Nanobody mutations against a molybdopterin synthase sulfur carrier subunit

The target was the molybdopterin synthase sulfur carrier subunit from Caldisphaera, or possibly one domain of it. The site covered a helical surface, an adjoining strand and nearby loops. All structures and outcomes here are a model's predictions, plausible but not checked by experiment.

Target sequence: MKIKILMLGTLYLITKHFENIVDFDFEPKLIDVINYIINKHPEIKNQIINNEKLLDNLSILVNGREYRYINEGLNLILKDGDTVAIVPPAGGGIFIQ

Starting nanobody, numbered sequentially along the chain: QVQLVESGGGLVQAGGSLRLSCAASGRTDSIYALGWFRQAPGKEREFVAAIYRLVAASYYADSVKGRFTISRDNAKNTVYLQMNSLKPEDTAVYYCAALINSDSSPLSERSYDYWGQGTQVTVSS

The two are predicted to dock like this:
């Protein structure tokens, strides 16, 4: 299952990676993708979590829709070809259309 | 590279509780997820519970949901399995396991790279 991951704003500046396509060997939930990104890019950990909890002002978009407006939230099961965009608070407005 | 040591197993009456511990050592910063599996006599090893190391998110087998709770203490590199309302069907050797590859399922036994030696849990009727 292929998931496209966009790291926007300061995440791009830190990682030097804008887009990653990840082939999961299972059907990931949104929270699985978030754990993947932090594990792959430990340098951005503090931009995403504090005390093992997602930052309140972090935006996570699934196909352009913010996860807080999705009924399943972080438990949303993703589909092949879905796009997950992660937008930190300081740089989010610049990269969101 | 990762070493896992389980403890806390024993004999308990049905309806009772036990808490299992799994201490991780070595390259613990490489651990993506920690899991508990169990194997009853004459059965295949089955998934029980798993938890991510960095963001607290947990998975449970349907047979244990609402009775078992997985938790972790990252400062101690230790994962716990709190087992409540134990049944004779929970009798098994319980194994702790560590998953390194972040694109693999934490529910699949085949995803896990390092295994503990196991601890026996026996639930009497």
């Amino acid at each position: 299952m292929k998931i496209k991951i966009l790291m926007l704003g300061t995440l791009y500046l830190i990682t030097k990676h804008f887009e990653n396509i990840v082939d999961f060997d299972f059907e990931p939930k949104l929270i699985d993708v978030i754990n993947y990104i932090i594990n792959k890019h430990p340098e951005i950990k503090n931009q995403i979590i504090n005390n093992e909890k997602l930052l309140d002002n972090l935006s996570i978009l699934v196909n352009g829709r913010e996860y807080r407006y999705i009924n399943e939230g972080l438990n949303l099961i993703l589909k092949d070809g879905d796009t997950v965009a992660i937008v930190p608070p300081a740089g989010g407005g610049i990269f969101i259309q | 590279q990762v070493q896992l040591v389980e403890s806390g197993g024993g004999l308990v009456q049905a309806g009772g509780s036990l808490r299992l511990s799994c201490a991780a050592s070595g390259r613990t910063d490489s651990i993506y997820a920690l899991g508990w599996f169990r194997q009853a006599p004459g059965k295949e090893r089955e998934f029980v519970a798993a938890i991510y190391r960095l963001v607290a998110a947990s998975y449970y087998a349907d047979s244990v949901k609402g009775r078992f709770t997985i938790s972790r203490d990252n400062a101690k590199n230790t994962v716990y399995l709190q087992m409540n309302s134990l049944k004779p069907e929970d009798t098994a050797v319980y194994y702790c396991a560590a998953l390194i590859n972040s694109d693999s399922s934490p529910l699949s036994e085949r995803s896990y790279d390092y295994w503990g030696q196991g601890t026996q849990v026996t639930v009497s009727s």

The binder's CDR1 and CDR2 met the target helix running through I31, D32, N35 and Y36, while CDR3 lay along target D25 and F26. Each mutant was compared with the reference, the best design up to that point. Mutations always refer to binder residues.

The first mutant, Y52->N with A57->I in CDR2, scored below the reference. Binder Y52 had hydrogen-bonded to target D32 and rested against N35, while A57 touched target I31. The mutant could not be placed reliably, so a shorter reach at 52 and crowding at 57 both remained possible causes.

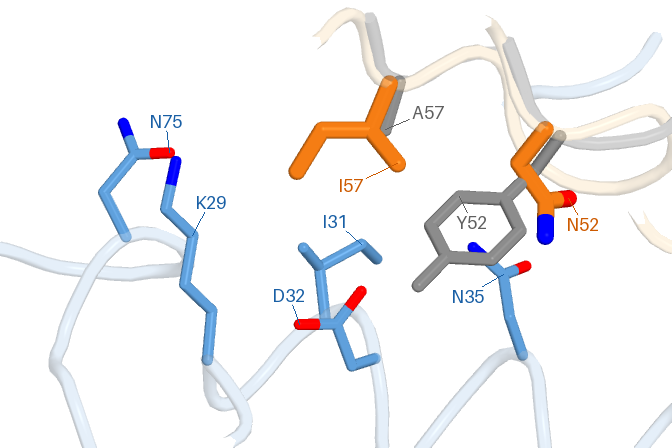
Y52->N and A57->I near target I31, D32 and N35, with old side chains gray, new ones orange and target residues blue. Only one of the repeated predictions is pictured each time, with dashes for its possible hydrogen bonds; the text counts only contacts that most of the models share.

With V55->R in CDR2 and S104->L in CDR3, predicted affinity fell sharply. Binder V55 had sat against target N35 and I49, its backbone bonded to N35, and S104 had hydrogen-bonded to target D25. No dependable complex emerged to separate the effect of the added charge from that of the lost hydroxyl.

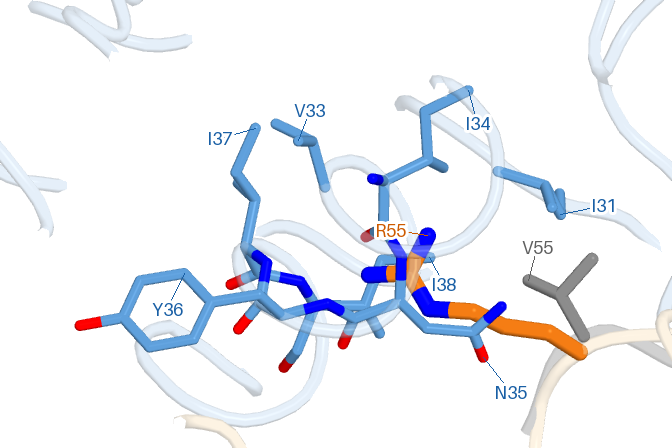
V55->R laid onto the earlier pose, near target I31, I34, N35 and I38.

S105->L in CDR3 made the modelled interaction weaker. The serine had touched target F26 and bonded through its backbone to D25. The new binding position was uncertain, but leucine may have been too bulky for this stretch of loop.

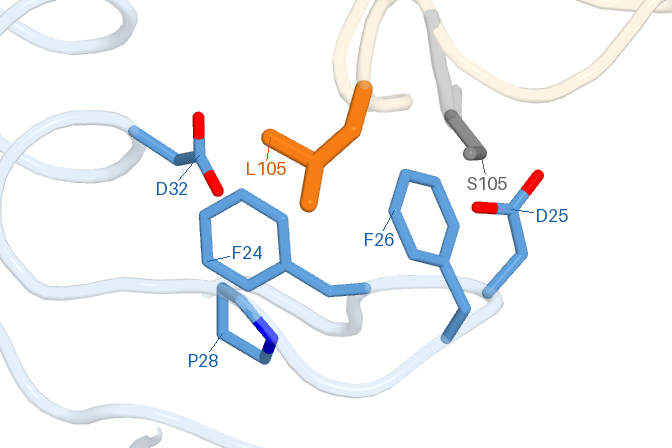
S105->L beside target D25 and F26.

Y32->W in CDR1 left predicted affinity about level. Tryptophan kept the tyrosine's contacts with target N35, Y36 and N39 but lost its hydrogen bonds to the backbone of D32 and Y36. The larger ring may have compensated, and the reference stayed unchanged.

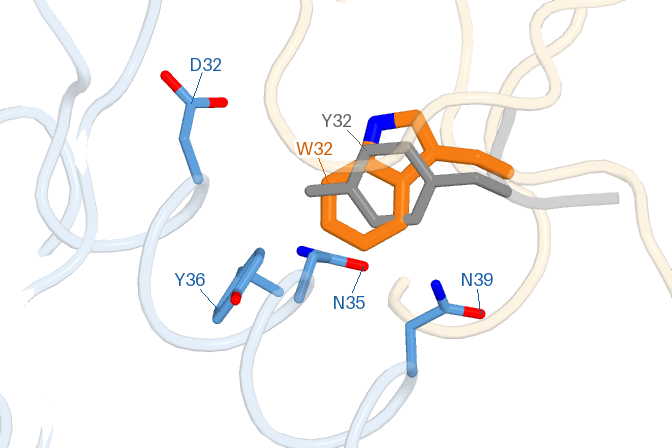
Y32->W with target D32, N35, Y36 and N39.

The predicted effect of Y59->M in CDR2 with P106->V in CDR3 was negative. Binder Y59 had touched target K29 and hydrogen-bonded to D32, and P106 had leaned on target F26. The pair removed a hydroxyl and a rigid proline, but without a trustworthy pose neither could be singled out.

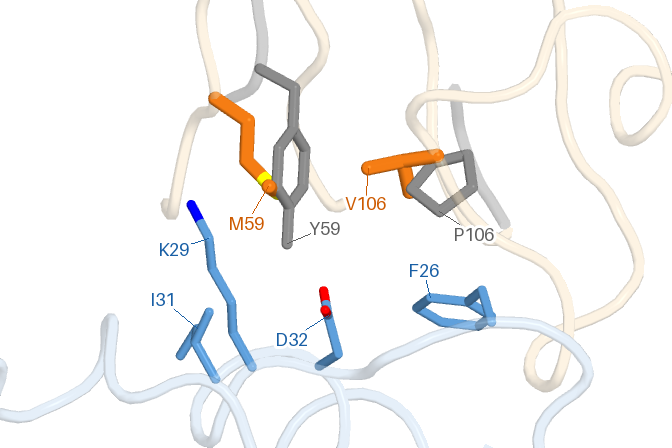
Y59->M and P106->V near target F26, K29 and D32.

L54->I in CDR2 was computed to be roughly neutral and was not kept. Both side chains touched target I38, suggesting that this hydrophobic contact tolerated a change in branching.

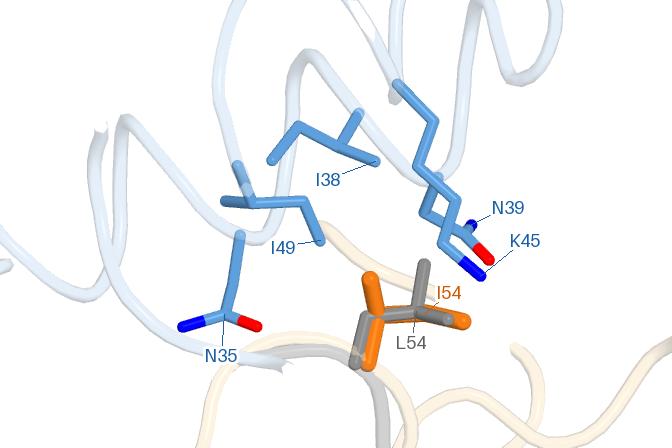
L54->I near target I38 and K45.

V55->R on its own scored far below the reference. No reliable pose was found, but arginine was evidently enough to cause a large loss without S104->L. Its charge probably suited the hydrophobic surface around target I49 poorly.

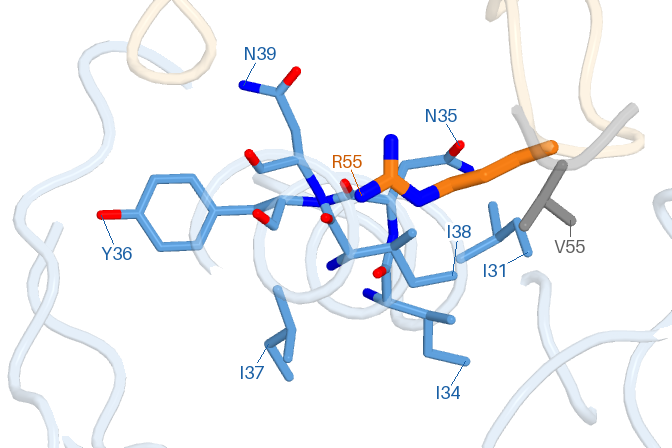
V55->R laid onto the earlier pose, beside target I31, I34, N35 and I38.

For Y52->K with L54->S, the modelled interaction became much weaker. The mutations removed the binder's aromatic ring at target D32 and N35 and its hydrophobic side chain at I38. Lysine could in principle have paired with D32, but the complex was too uncertain to show this or to apportion the loss.

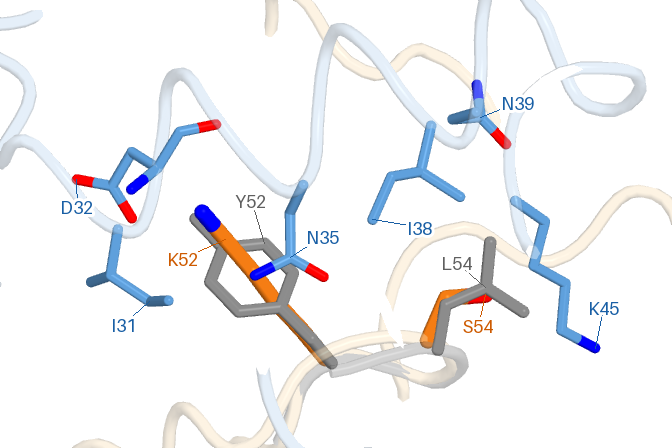
Y52->K and L54->S laid onto the earlier pose, near target D32, N35 and I38.

V55->L raised predicted affinity. Leucine kept valine's contacts with target N35 and I49, including the backbone hydrogen bond, and also reached target I31, I34, K53 and L54. It seemed to fill a largely hydrophobic pocket that valine had left partly empty. This mutant became the reference.

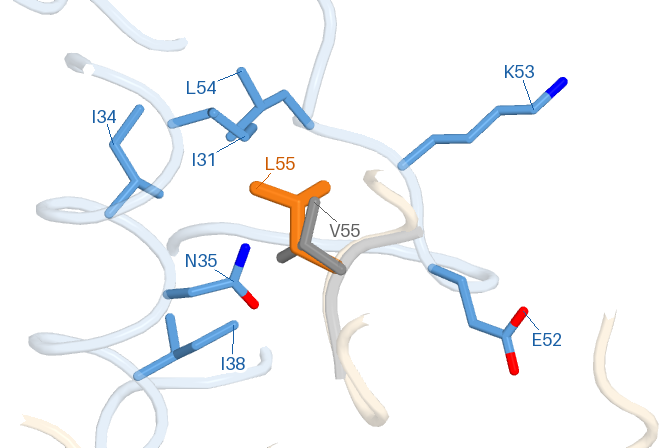
V55->L among target I31, I34, N35, K53 and L54.

L55->F scored about even with the new reference. The ring added contacts with target I38 and E52, but the backbone bond to N35 disappeared, as did a hydrogen bond from binder framework N74 to target E52. The gains and losses may have cancelled, and leucine stayed.

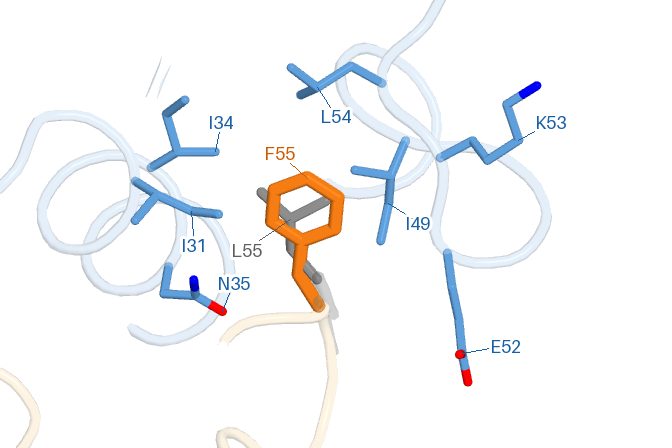
L55->F among target I31, I34, N35, I49 and E52.

S105->E was computed to be unfavorable. Glutamate still touched target F26, but it brought a negative charge close to target D25, where the serine's backbone had made a hydrogen bond. Binder D103 lost its backbone bond to D25 too, and Y32 its bond to target D32. Repulsion probably contributed, although the earlier leucine result suggested that size also mattered.

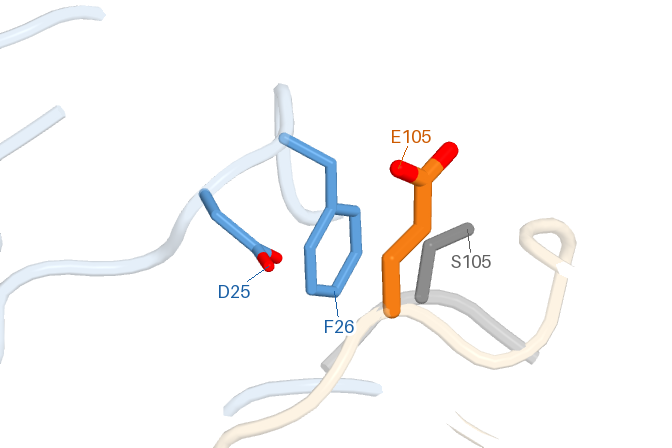
S105->E beside target D25 and F26.

Predicted affinity dropped with L54->F. Phenylalanine touched target I38 and K45, just as leucine did in the reference, so the contacts did not explain the loss.

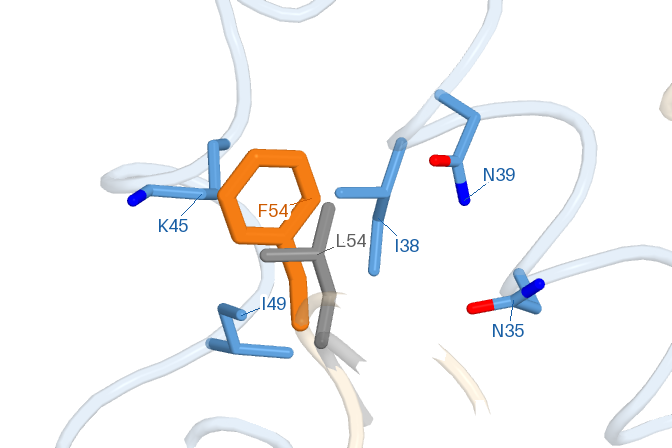
L54->F near target I38 and K45.

L55->Y with S102->F in CDR3 had a strongly negative predicted effect. Binder L55 had occupied the pocket around target I31 and I49, and the small S102 had fitted against target Y36 and N39. With no credible pose, it was unclear whether either new ring, or both together, had disrupted the fit.

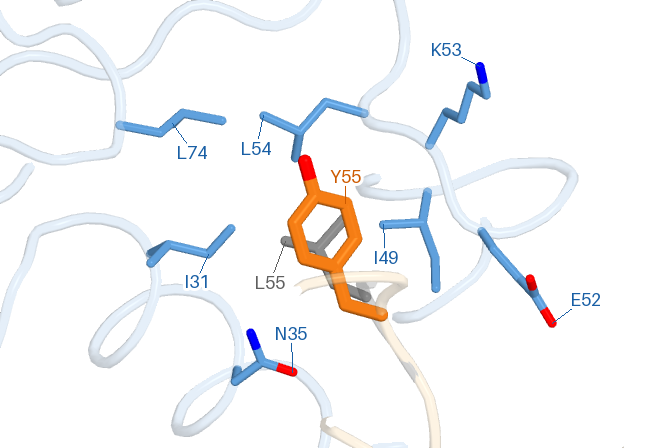
L55->Y near target I31, N35, I49 and L54.

D103->T in CDR3 strengthened the modelled interaction. Threonine kept the backbone bond to target D25 and the contact with Y36, and added a contact with F24. Removing a negative charge near D25 while offering a methyl group to aromatic neighbors plausibly helped. Elsewhere, binder Y32 traded its bond to target D32 for one to N35, binder L54 reached N39, and L55 lost its I34 contact and its bond to N35. The mutation joined V55->L in the reference.

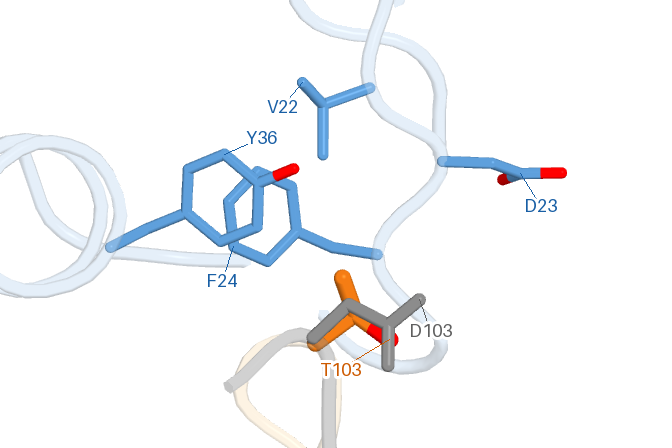
D103->T near target D23, F24 and Y36.

A56->P in CDR2 with L107->P in CDR3 made little difference to predicted affinity and was not adopted. Proline 56 still touched target E52 but, lacking an amide hydrogen, lost alanine's backbone bond to it. Position 107 had no lasting target contact either way. Binder L55 regained its I34 contact and its bond to target N35, which may have offset the loss.

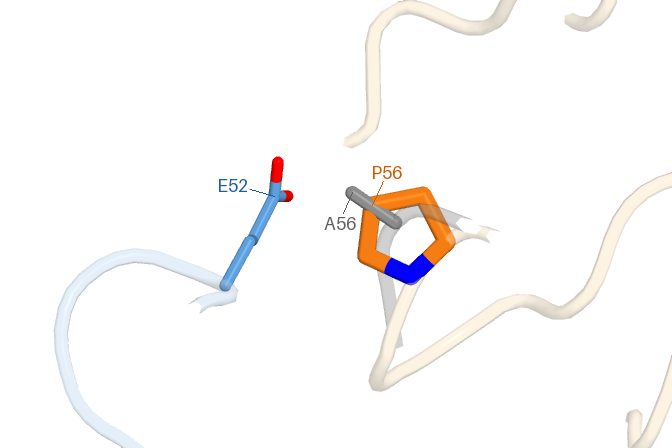
A56->P beside target E52.

S104->I scored below the reference. The serine's hydrogen bond to target D25 gave way to simple contact with isoleucine, and the contacts of binder Y32 and L55 also shifted. The likeliest reason for the loss was that a carboxylate had been given a nonpolar neighbor in place of a hydroxyl.

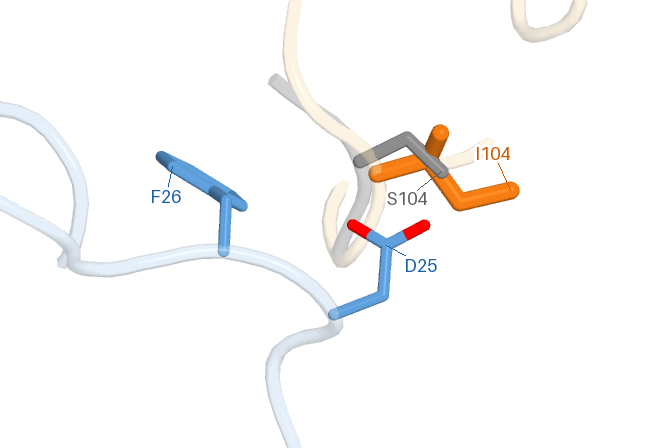
S104->I beside target D25 and F26.

L55->Y with S108->R in CDR3 was computed to be favorable. In the reference, binder L55 touched only target I31 and N35. Tyrosine also reached target I34, I38, I49, E52 and L54 and restored the backbone bond to N35. Binder S108 had made no lasting contact, whereas arginine formed a salt bridge with target D25 and a hydrogen bond to its backbone. Binder Y32 lost its bond to N35, and A56 its bond to E52. Either mutation or both could have driven the gain. Since tyrosine was accommodated here, the earlier loss with L55->Y may have come from S102->F or from the different CDR3 background. Both mutations were kept.

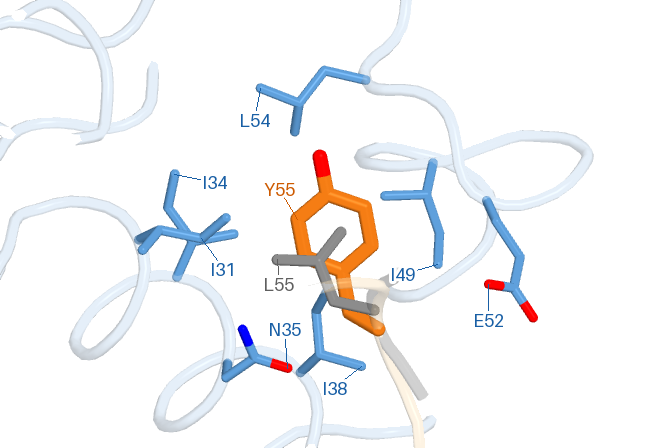
L55->Y among target I31, I34, N35, I38, I49, E52 and L54.

This mutant was the best overall, differing from the start by V55->Y, D103->T and S108->R. Its predicted affinity was far higher than the start's, with moderate confidence in the modelled interface.

Final sequence: QVQLVESGGGLVQAGGSLRLSCAASGRTDSIYALGWFRQAPGKEREFVAAIYRLYAASYYADSVKGRFTISRDNAKNTVYLQMNSLKPEDTAVYYCAALINSTSSPLRERSYDYWGQGTQVTVSS

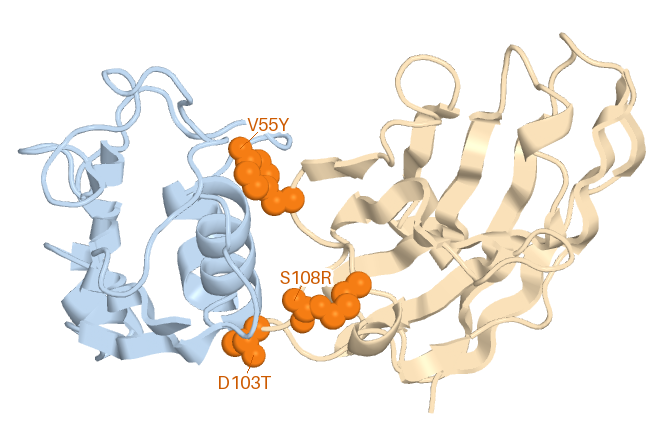
The final complex, with the target pale blue, the binder pale orange and side chains that differ from the start as orange spheres.

The predictions favored filling the target pocket around I31, I34 and I49 with an uncharged side chain larger than valine at binder position 55. Leucine and phenylalanine served about equally, tyrosine fitted alongside R108, and arginine was strongly disfavored. At binder 54, leucine or isoleucine suited target I38 better than phenylalanine. Binder 32 accepted tyrosine or tryptophan against the helix. The best design also retained binder Y52 and Y59 as hydrogen-bond partners for target D32, and framework R72 in a salt bridge with target E52, though none was tested alone.

Around target D25, the predictions favored a CDR3 that offered hydrogen bonds without negative charge: threonine at 103, serine at 104 and 105, and possibly arginine at 108. They argued against acids at 103 or 105, bulky hydrophobic residues at 104 or 105 and, less certainly, a large ring at 102.